The target is a helix-turn-helix transcriptional regulator from Lachnospiraceae, possibly a single domain of the full protein. Its site is a mostly helical stretch, rich in basic side chains, together with the loop residue just before it.

Target sequence: MEIGSETRIATDATDRATNATNLSVSLSDNEQSVLNAIRSNPKITQKQLQEATGITLGTIKRLLPKLQEKEKLERVGNRRSGQWKVND

Starting minibinder, 93 residues: SNPLSRRQLRRIASTIISIIKINVKKAKTAAALYDATDESATKMISQIKSPRSLRRLVRILERKESRSKDYTTAEQIDFVADLVKDALARLLQ

In silico complex, binder last:
């Protein structure tokens, strides 16, 4: 239980400005690279995403559901024969 | 760099699958499921320093994935197999 931690606020004003700037950035470099590759090929596979972006399969598999949760990406059609739609 | 025995690797795979099943039950979103599985699996994978052990673990997980009747569980096993392949690639660089 730390009583005095909130009294160190001089750096907080600088951190707030930085945080506000960071909050306006919703997509990482990896997320942007994946979206760009999908825009170029809406039927792209995960293996083709790895080839196009250089991002590992593990990271791609973790990013795709996050992009869908952020509503930047959706699967159109059924799961196996559908394609991606990028939402700008 | 000491290789793990086949028995030790099967035990690790079984632990991974048990954790996946818990995560599947608990996670509220696909993103949360992948994050939980990534965290759990990465801790176990990081302890394996042998390329031979990582290769064998991939084969065990792929076999388990092909036998899984639950789609979501199979998908998470496949995801962990890819994490192991990523770790193997880093080790071999």
């Amino acid at each position: 239980m730390e009583i005095g931690s909130e009294t160190r606020i001089a750096t907080d004003a600088t951190d707030r400005a930085t945080n506000a700037t960071n909050l306006s950035v919703s997509l990482s470099d990896n997320e942007q690279s994946v979206l760009n590759a999908i825009r170029s090929n809406p039927k792209i596979t995960q293996k083709q995403l790895q080839e196009a972006t250089g991002i590992t399969l593990g990271t791609i598999k973790r990013l795709l559901p996050k992009l869908q949760e952020k509503e930047k990406l959706e699967r159109v059609g059924n799961r196996r024969s559908g394609q991606w739609k990028v939402n700008d | 760099s000491n290789p793990l025995s086949r028995r030790q690797l099967r035990r690790i795979a079984s632990t991974i699958i048990s954790i996946i099943k818990i995560n599947v039950k608990k996670a509220k979103t696909a993103a949360a499921l992948y994050d939980a599985t990534d965290e759990s699996a990465t801790k176990m994978i990081s302890q394996i320093k042998s390329p031979r052990s990582l290769r064998r673990l991939v084969r065990i997980l792929e076999r388990k994935e092909s036998r899984s009747k639950d789609y979501t569980t199979a998908e998470q096993i496949d995801f962990v197999a890819d994490l192991v392949k990523d770790a193997l690639a880093r080790l071999l660089q």

The site ran from target Thr56 in the loop through Leu57, Gly58, Thr59, Lys61, Arg62, Pro65 and Lys66 to Glu69. From binder helix 2, Ala31 rested on target Pro65 and Lys66, Tyr34 lay against Lys61, Arg62 and Pro65, and Asp35 and Asp38 formed salt bridges with Lys66 and Arg62 respectively. From binder helix 4, Asp78 and Asp82 paired with target Lys61, Phe79 and Leu83 covered Gly58, and Asp86 hydrogen bonded to Thr56 and the Gly58 backbone.

All structures and binding outcomes here were predicted, and none was measured. Each step mutated the baseline, meaning the best binder up to that point.

Step 1 set T29V/D38N/F79V against the baseline: predicted binding was far weaker. The variant had no reliable placement on the target. Binder Asp38 had given up the charge that paired with target Arg62, and Phe79 the ring that covered target Gly58 and Lys61, while loop residue Thr29 had only grazed target Glu69. The individual effects could not be separated.

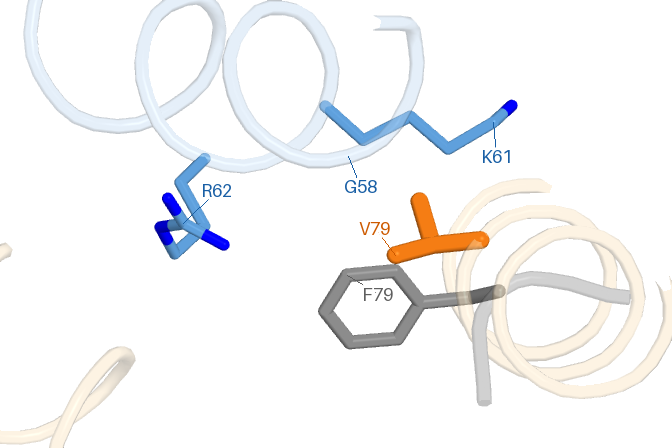
F79V beside target Gly58, Lys61 and Arg62, with the old side chain in gray, the new one in orange and target residues in blue. Here and below, any dashes link polar atoms that lie close in one sampled model; the discussion ignores those that don't recur across predictions.

Step 2 was D38G/I77L, and the predicted verdict was an improved binder. Glycine at 38 dropped the salt bridge and barely reached target Arg62, but binder Asp35 gained a backbone hydrogen bond with that arginine. Position 77, in helix 4, made no lasting contact either way. Removing a side chain may have let Arg62 settle closer to helix 2, though neither mutation was tested alone. Both were carried forward.

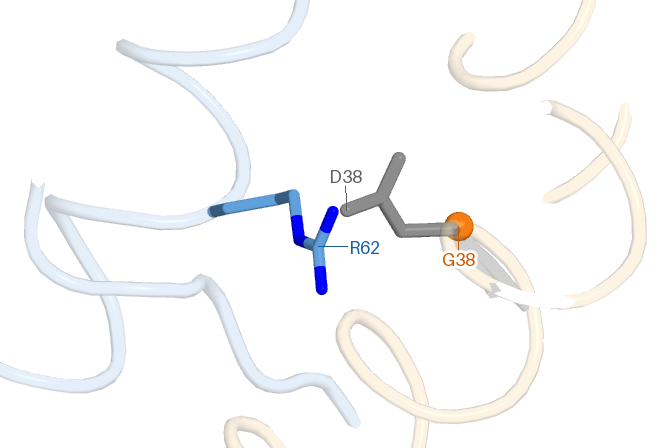
D38G beside target Arg62.

In step 3, A30K/D82S/L88R was predicted to reduce affinity sharply relative to the baseline. No dependable complex emerged. Binder Ala30 had been at the edge of target Pro65, Asp82 had paired with target Lys61, and Leu88 had been off the interface. Adding positive charges while removing a negative one may have suited this basic site poorly.

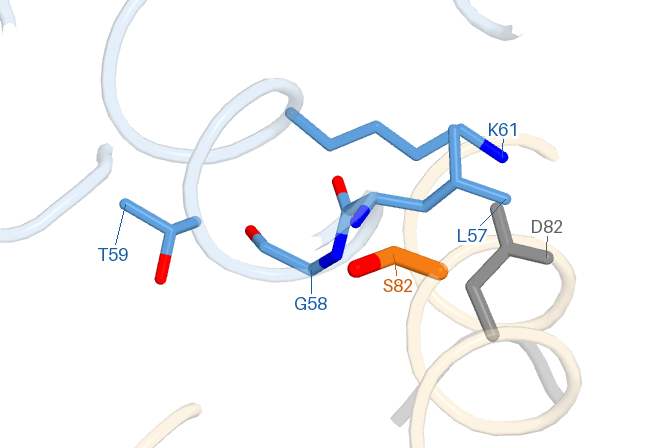
D82S near target Leu57, Gly58, Thr59 and Lys61.

For Y34R/E39V/F79W in step 4, computed binding was much lower. The binding mode was unresolved. Binder Tyr34 had lain across target Lys61, Arg62 and Pro65, where an arginine would face like charges. Tryptophan may also have crowded the space Phe79 filled over target Gly58, and valine removed an acid close to target Arg62.

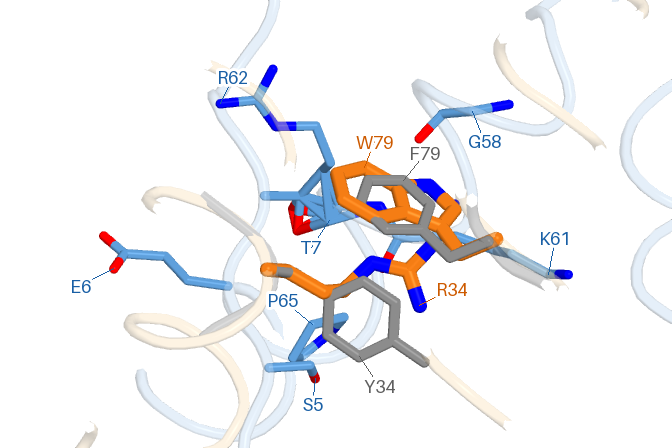
Y34R/F79W near target Gly58, Lys61, Arg62 and Pro65.

Step 5 compared Y71F with the baseline: about equivalent in predicted binding. Binder Tyr71, in helix 4, had no stable contact, and phenylalanine only brushed target Arg79, outside the main site. The backbone hydrogen bond between binder Asp35 and target Arg62 disappeared without evident cost. The mutation was not kept.

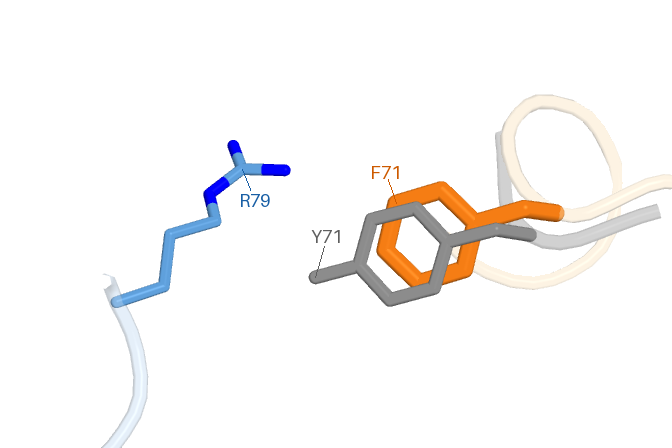
Y71F beside target Arg79.

Step 6 was A31T/L33N/F79D, which the prediction judged a badly impaired binder. It could not be placed with confidence. Threonine added a branch where binder Ala31 met target Pro65 and Lys66, and aspartate replaced the Phe79 ring lying on target Gly58, Lys61 and Arg62. Binder Leu33 had no regular contact, but a polar replacement could have disturbed the binder's own fold.

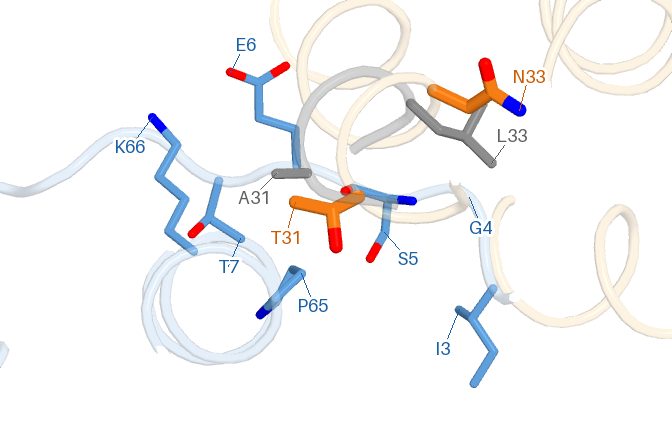
A31T/L33N near target Pro65 and Lys66.

In step 7, E39D was predicted to enhance affinity over the baseline. Binder Glu39, in helix 2, had hardly met target Arg62, whereas aspartate formed a salt bridge with it, and the binder shifted on the target. Since the charge was unchanged, the shorter side chain probably held the carboxylate in a better position. E39D joined the baseline.

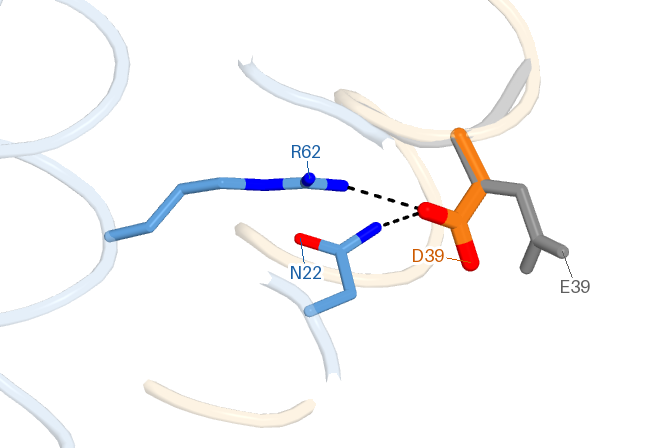
E39D with target Arg62 and Asn22.

For Y71E in step 8, modelled binding was roughly steady. In the shifted complex, binder Tyr71 leaned on target Arg79 and hydrogen bonded to it. Glutamate kept neither interaction and formed no salt bridge, which suggested that this outlying contact contributed little. The baseline stayed as it was.

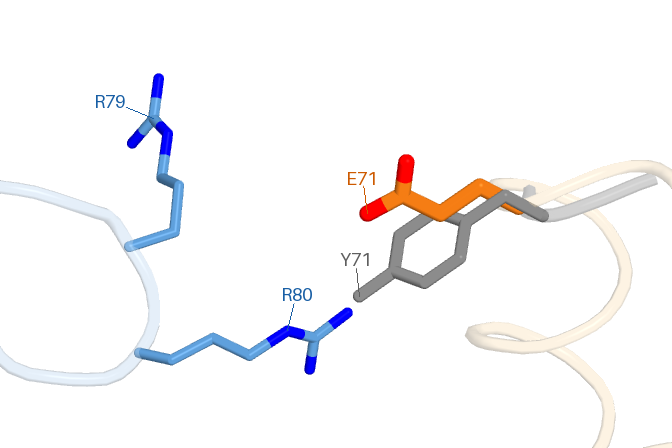
Y71E near target Arg79 and Arg80.

Step 9 put Y71P/D82S/L83I against the baseline: stronger predicted binding. Proline at 71 gave up the contact with target Arg79. Binder Ser82 lost the salt bridge to target Lys61 but sat against both Leu57 and Lys61, and binder Ile83 touched target Gly58 more lightly than leucine had. These contacts did not explain the gain, and no single mutation could be credited. D82S, part of the poor variant in step 3, was evidently acceptable in this setting. All three were carried forward.

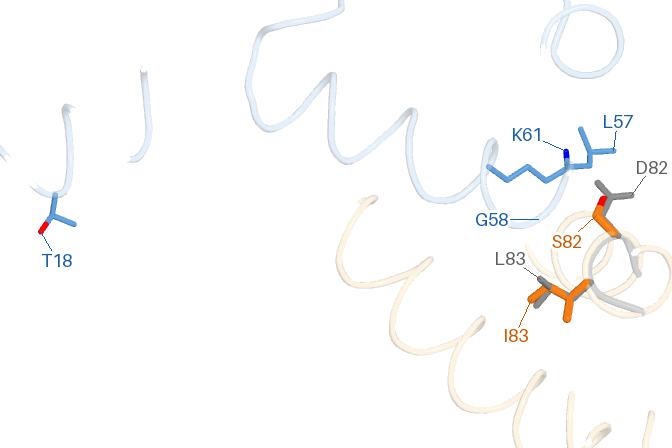
D82S/L83I beside target Leu57, Gly58 and Lys61.

Step 10 was A31L/D86Q, with a predicted verdict of severe impairment. No trustworthy complex was obtained. Leucine put bulk where binder Ala31 fitted against target Pro65 and Lys66, and glutamine replaced the Asp86 carboxylate that bonded to the target's Gly58 backbone. Both ends of the interface had changed at once.

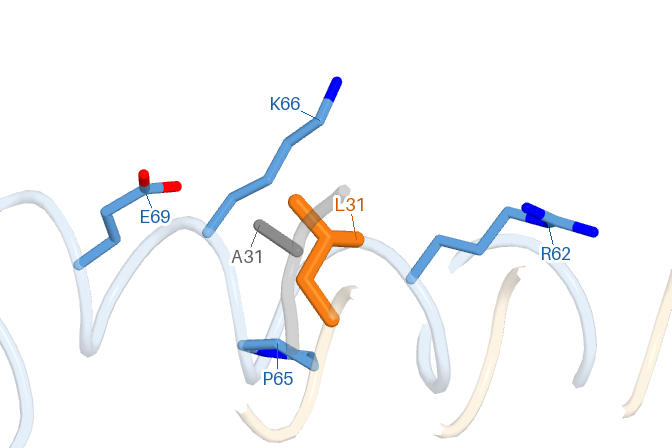
A31L near target Arg62, Pro65, Lys66 and Glu69.

In step 11, A31Y/D35V was predicted to lower affinity greatly compared with the baseline. Binder Tyr31 still met target Pro65 and Lys66 and extended to Glu69, which also gained a hydrogen bond from binder Thr29. Binder Asp35, however, had by now been bridging target Arg62 and Lys66, and valine held neither. Losing those charge pairs was a likely cause, although the bulk at 31 may have contributed.

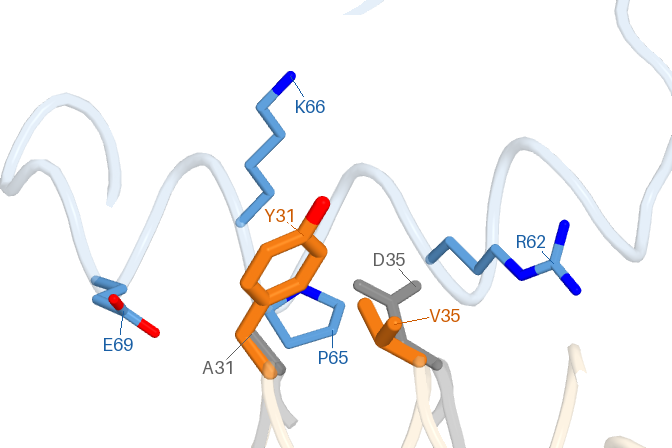
A31Y/D35V with target Arg62, Pro65, Lys66 and Glu69.

For E75D/F79Y in step 12, predicted binding held about level. Binder position 75, in helix 4, stayed clear of the target, and Tyr79 covered target Gly58, Lys61 and Arg62 as phenylalanine had. Binder Thr29 gained a hydrogen bond to target Glu69, and binder Tyr34 and Asp35 closed against target Arg62, with no clear benefit. Neither mutation was kept.

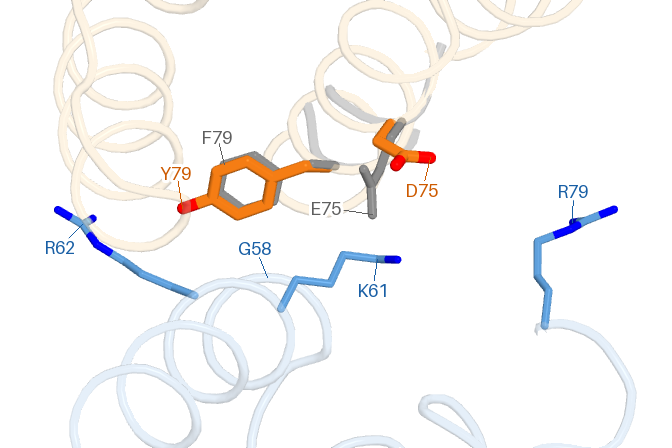
E75D/F79Y near target Gly58, Lys61, Arg62 and Arg79.

Step 13 matched A31I/F79Y/S82N against the baseline: far weaker by prediction. The complex was too uncertain to read. Tyrosine at 79 had just been tolerated, so suspicion fell on the other two mutations. Isoleucine may have been too bulky against target Pro65 and Lys66, or asparagine may have fitted poorly beside target Leu57 and Lys61.

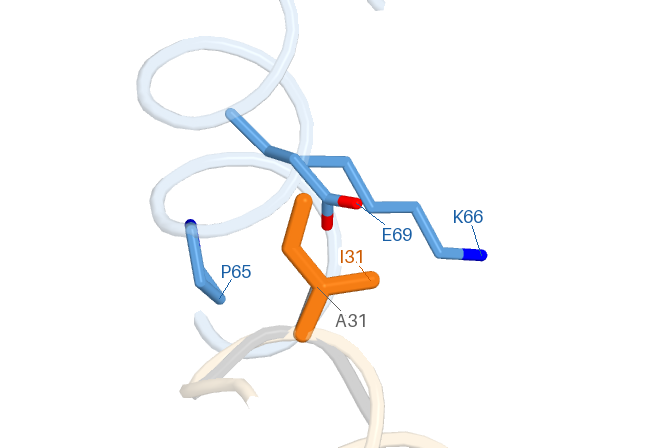
A31I near target Pro65, Lys66 and Glu69.

Step 14 was D86Q alone, and the computed verdict was an impaired binder. Binder Gln86 stayed against target Thr56 and hydrogen bonded to it, but lost the bond to the Gly58 backbone. Backbone NH groups at the start of a helix are good partners for a short carboxylate, and the longer, neutral glutamine apparently could not substitute. The drop was smaller than in step 10, suggesting that A31L had added a cost there.

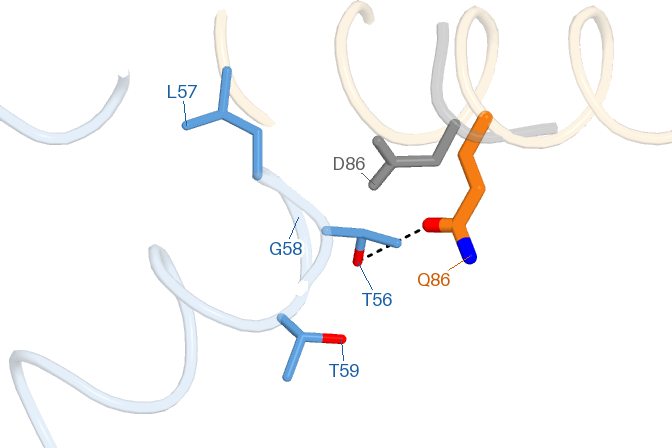
D86Q beside target Thr56, Leu57, Gly58 and Thr59.

In step 15, E75K/F79Y was predicted to roughly preserve the baseline's affinity. Binder Lys75 made no lasting contact, Tyr79 kept the ring's usual partners, and the same extra contacts with target Glu69 and Arg62 appeared as in step 12. Charge at 75 therefore seemed to matter little. The baseline was unchanged.

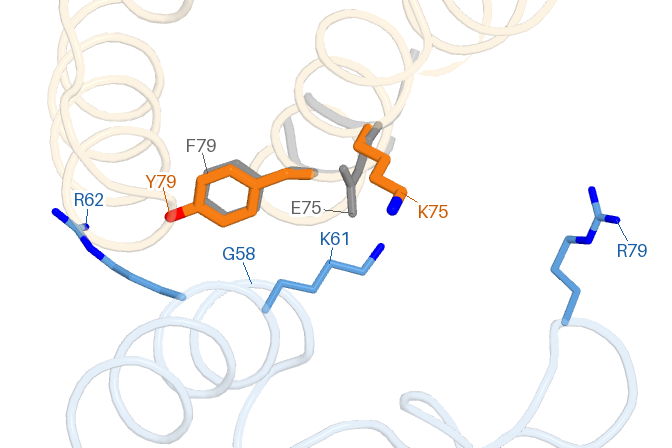
E75K/F79Y near target Gly58, Lys61, Arg62 and Arg79.

For A30G/F79M/D86E in step 16, expected binding was far lower. Binder Gly30 only skimmed target Pro65 and Glu69. Binder Met79 kept target Lys61 and Arg62 but left Gly58 uncovered, and Glu86 touched target Thr56 without bonding to the Gly58 backbone. Binder Tyr34 gained contact with target Arg62. The loosened hold around Gly58 was a plausible cause, and charge alone at 86 had not preserved the hydrogen bond.

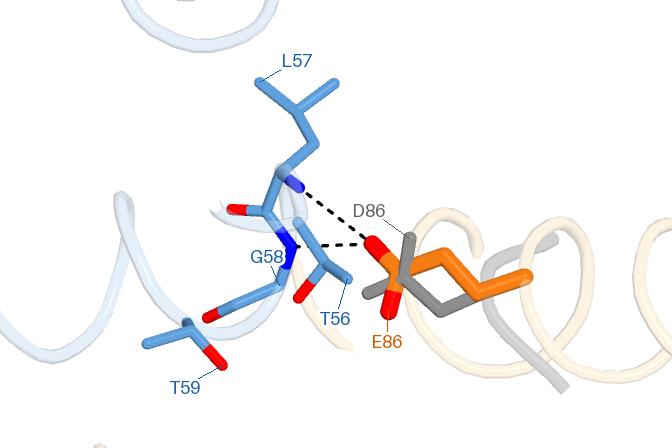
D86E beside target Thr56, Leu57, Gly58 and Thr59.

Step 17 set G38A/E75D/I83V against the baseline: much weaker predicted binding. Binder Gly38 had been making a backbone hydrogen bond with target Arg62. Alanine pressed on the arginine instead, and the salt bridge from binder Asp39 was lost too, so even a methyl group may have obstructed it. Binder Val83 also lost the slight contact with target Gly58, while Asp75 stayed out of reach.

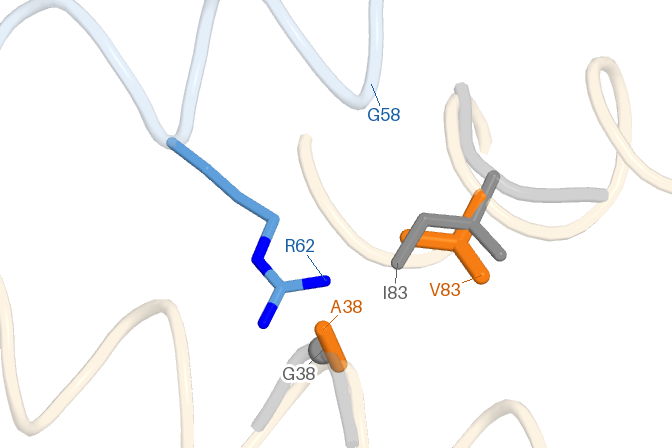
G38A/I83V with target Gly58 and Arg62.

Step 18 was E75D/D86L, judged a heavily impaired binder in the prediction. Binder Leu86 barely reached target Thr56, and its side chain could not bond to the Gly58 backbone. Binder Ser82 took up a bond to that backbone but left target Lys61, and binder Asp35 lost its salt bridge to target Arg62. New contacts, including a salt bridge from binder Asp75 to target Lys61, did not compensate. As E75D had been tolerated in step 12, D86L was the likelier cause.

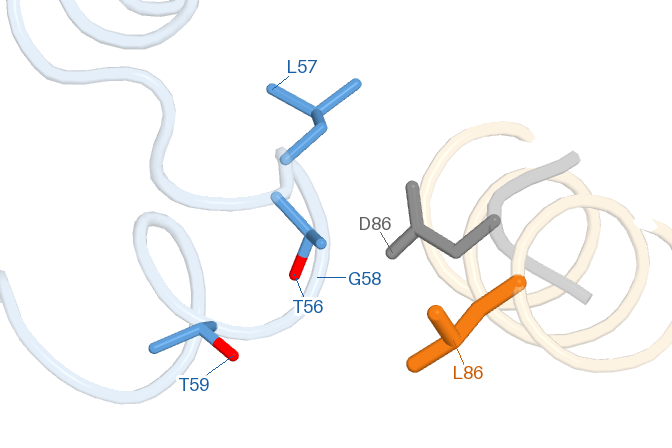
D86L beside target Thr56, Leu57, Gly58 and Thr59.

The best design was the baseline from step 9, carrying D38G/E39D/Y71P/I77L/D82S/L83I. It was predicted to bind far better than the starting binder, with a confidently modelled interface.

Final sequence: SNPLSRRQLRRIASTIISIIKINVKKAKTAAALYDATGDSATKMISQIKSPRSLRRLVRILERKESRSKDPTTAEQLDFVASIVKDALARLLQ

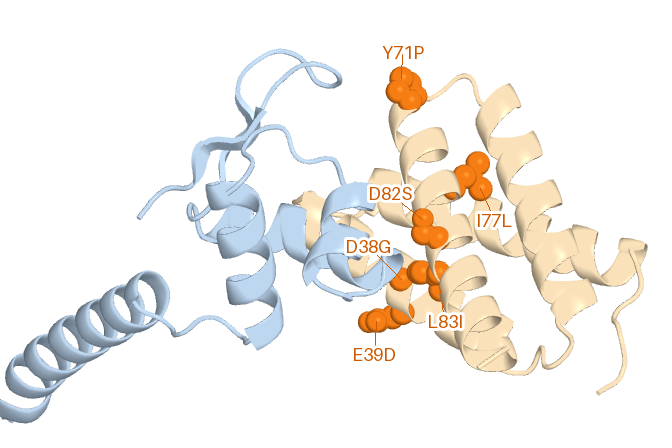
The final complex, with the target in pale blue, the binder in pale orange and side chains that differ from the start as orange spheres.

Overall, the predictions favored short, well-placed acids against this basic site. On binder helix 2, Asp35 paired with target Arg62 and Lys66, Asp39 paired with Arg62, and Gly38 appeared to leave that arginine room. Binder Ala31 and Tyr34 covered target Pro65. On binder helix 4, Asp78 paired with target Lys61, a small serine sufficed at 82, and phenylalanine or tyrosine at 79 lay over target Gly58, Lys61 and Arg62. Binder Asp86 held the target's Gly58 backbone, a bond that glutamine, glutamate and leucine all failed to make. Binder positions 71 and 75 tolerated varied side chains.

The predictions argued against replacing binder Asp86. They also disfavored enlarging Ala31, putting alanine at 38, removing the acid at 35, placing arginine at 34, or using anything other than phenylalanine or tyrosine among the residues tried at 79, although these changes were seen only in combination with others.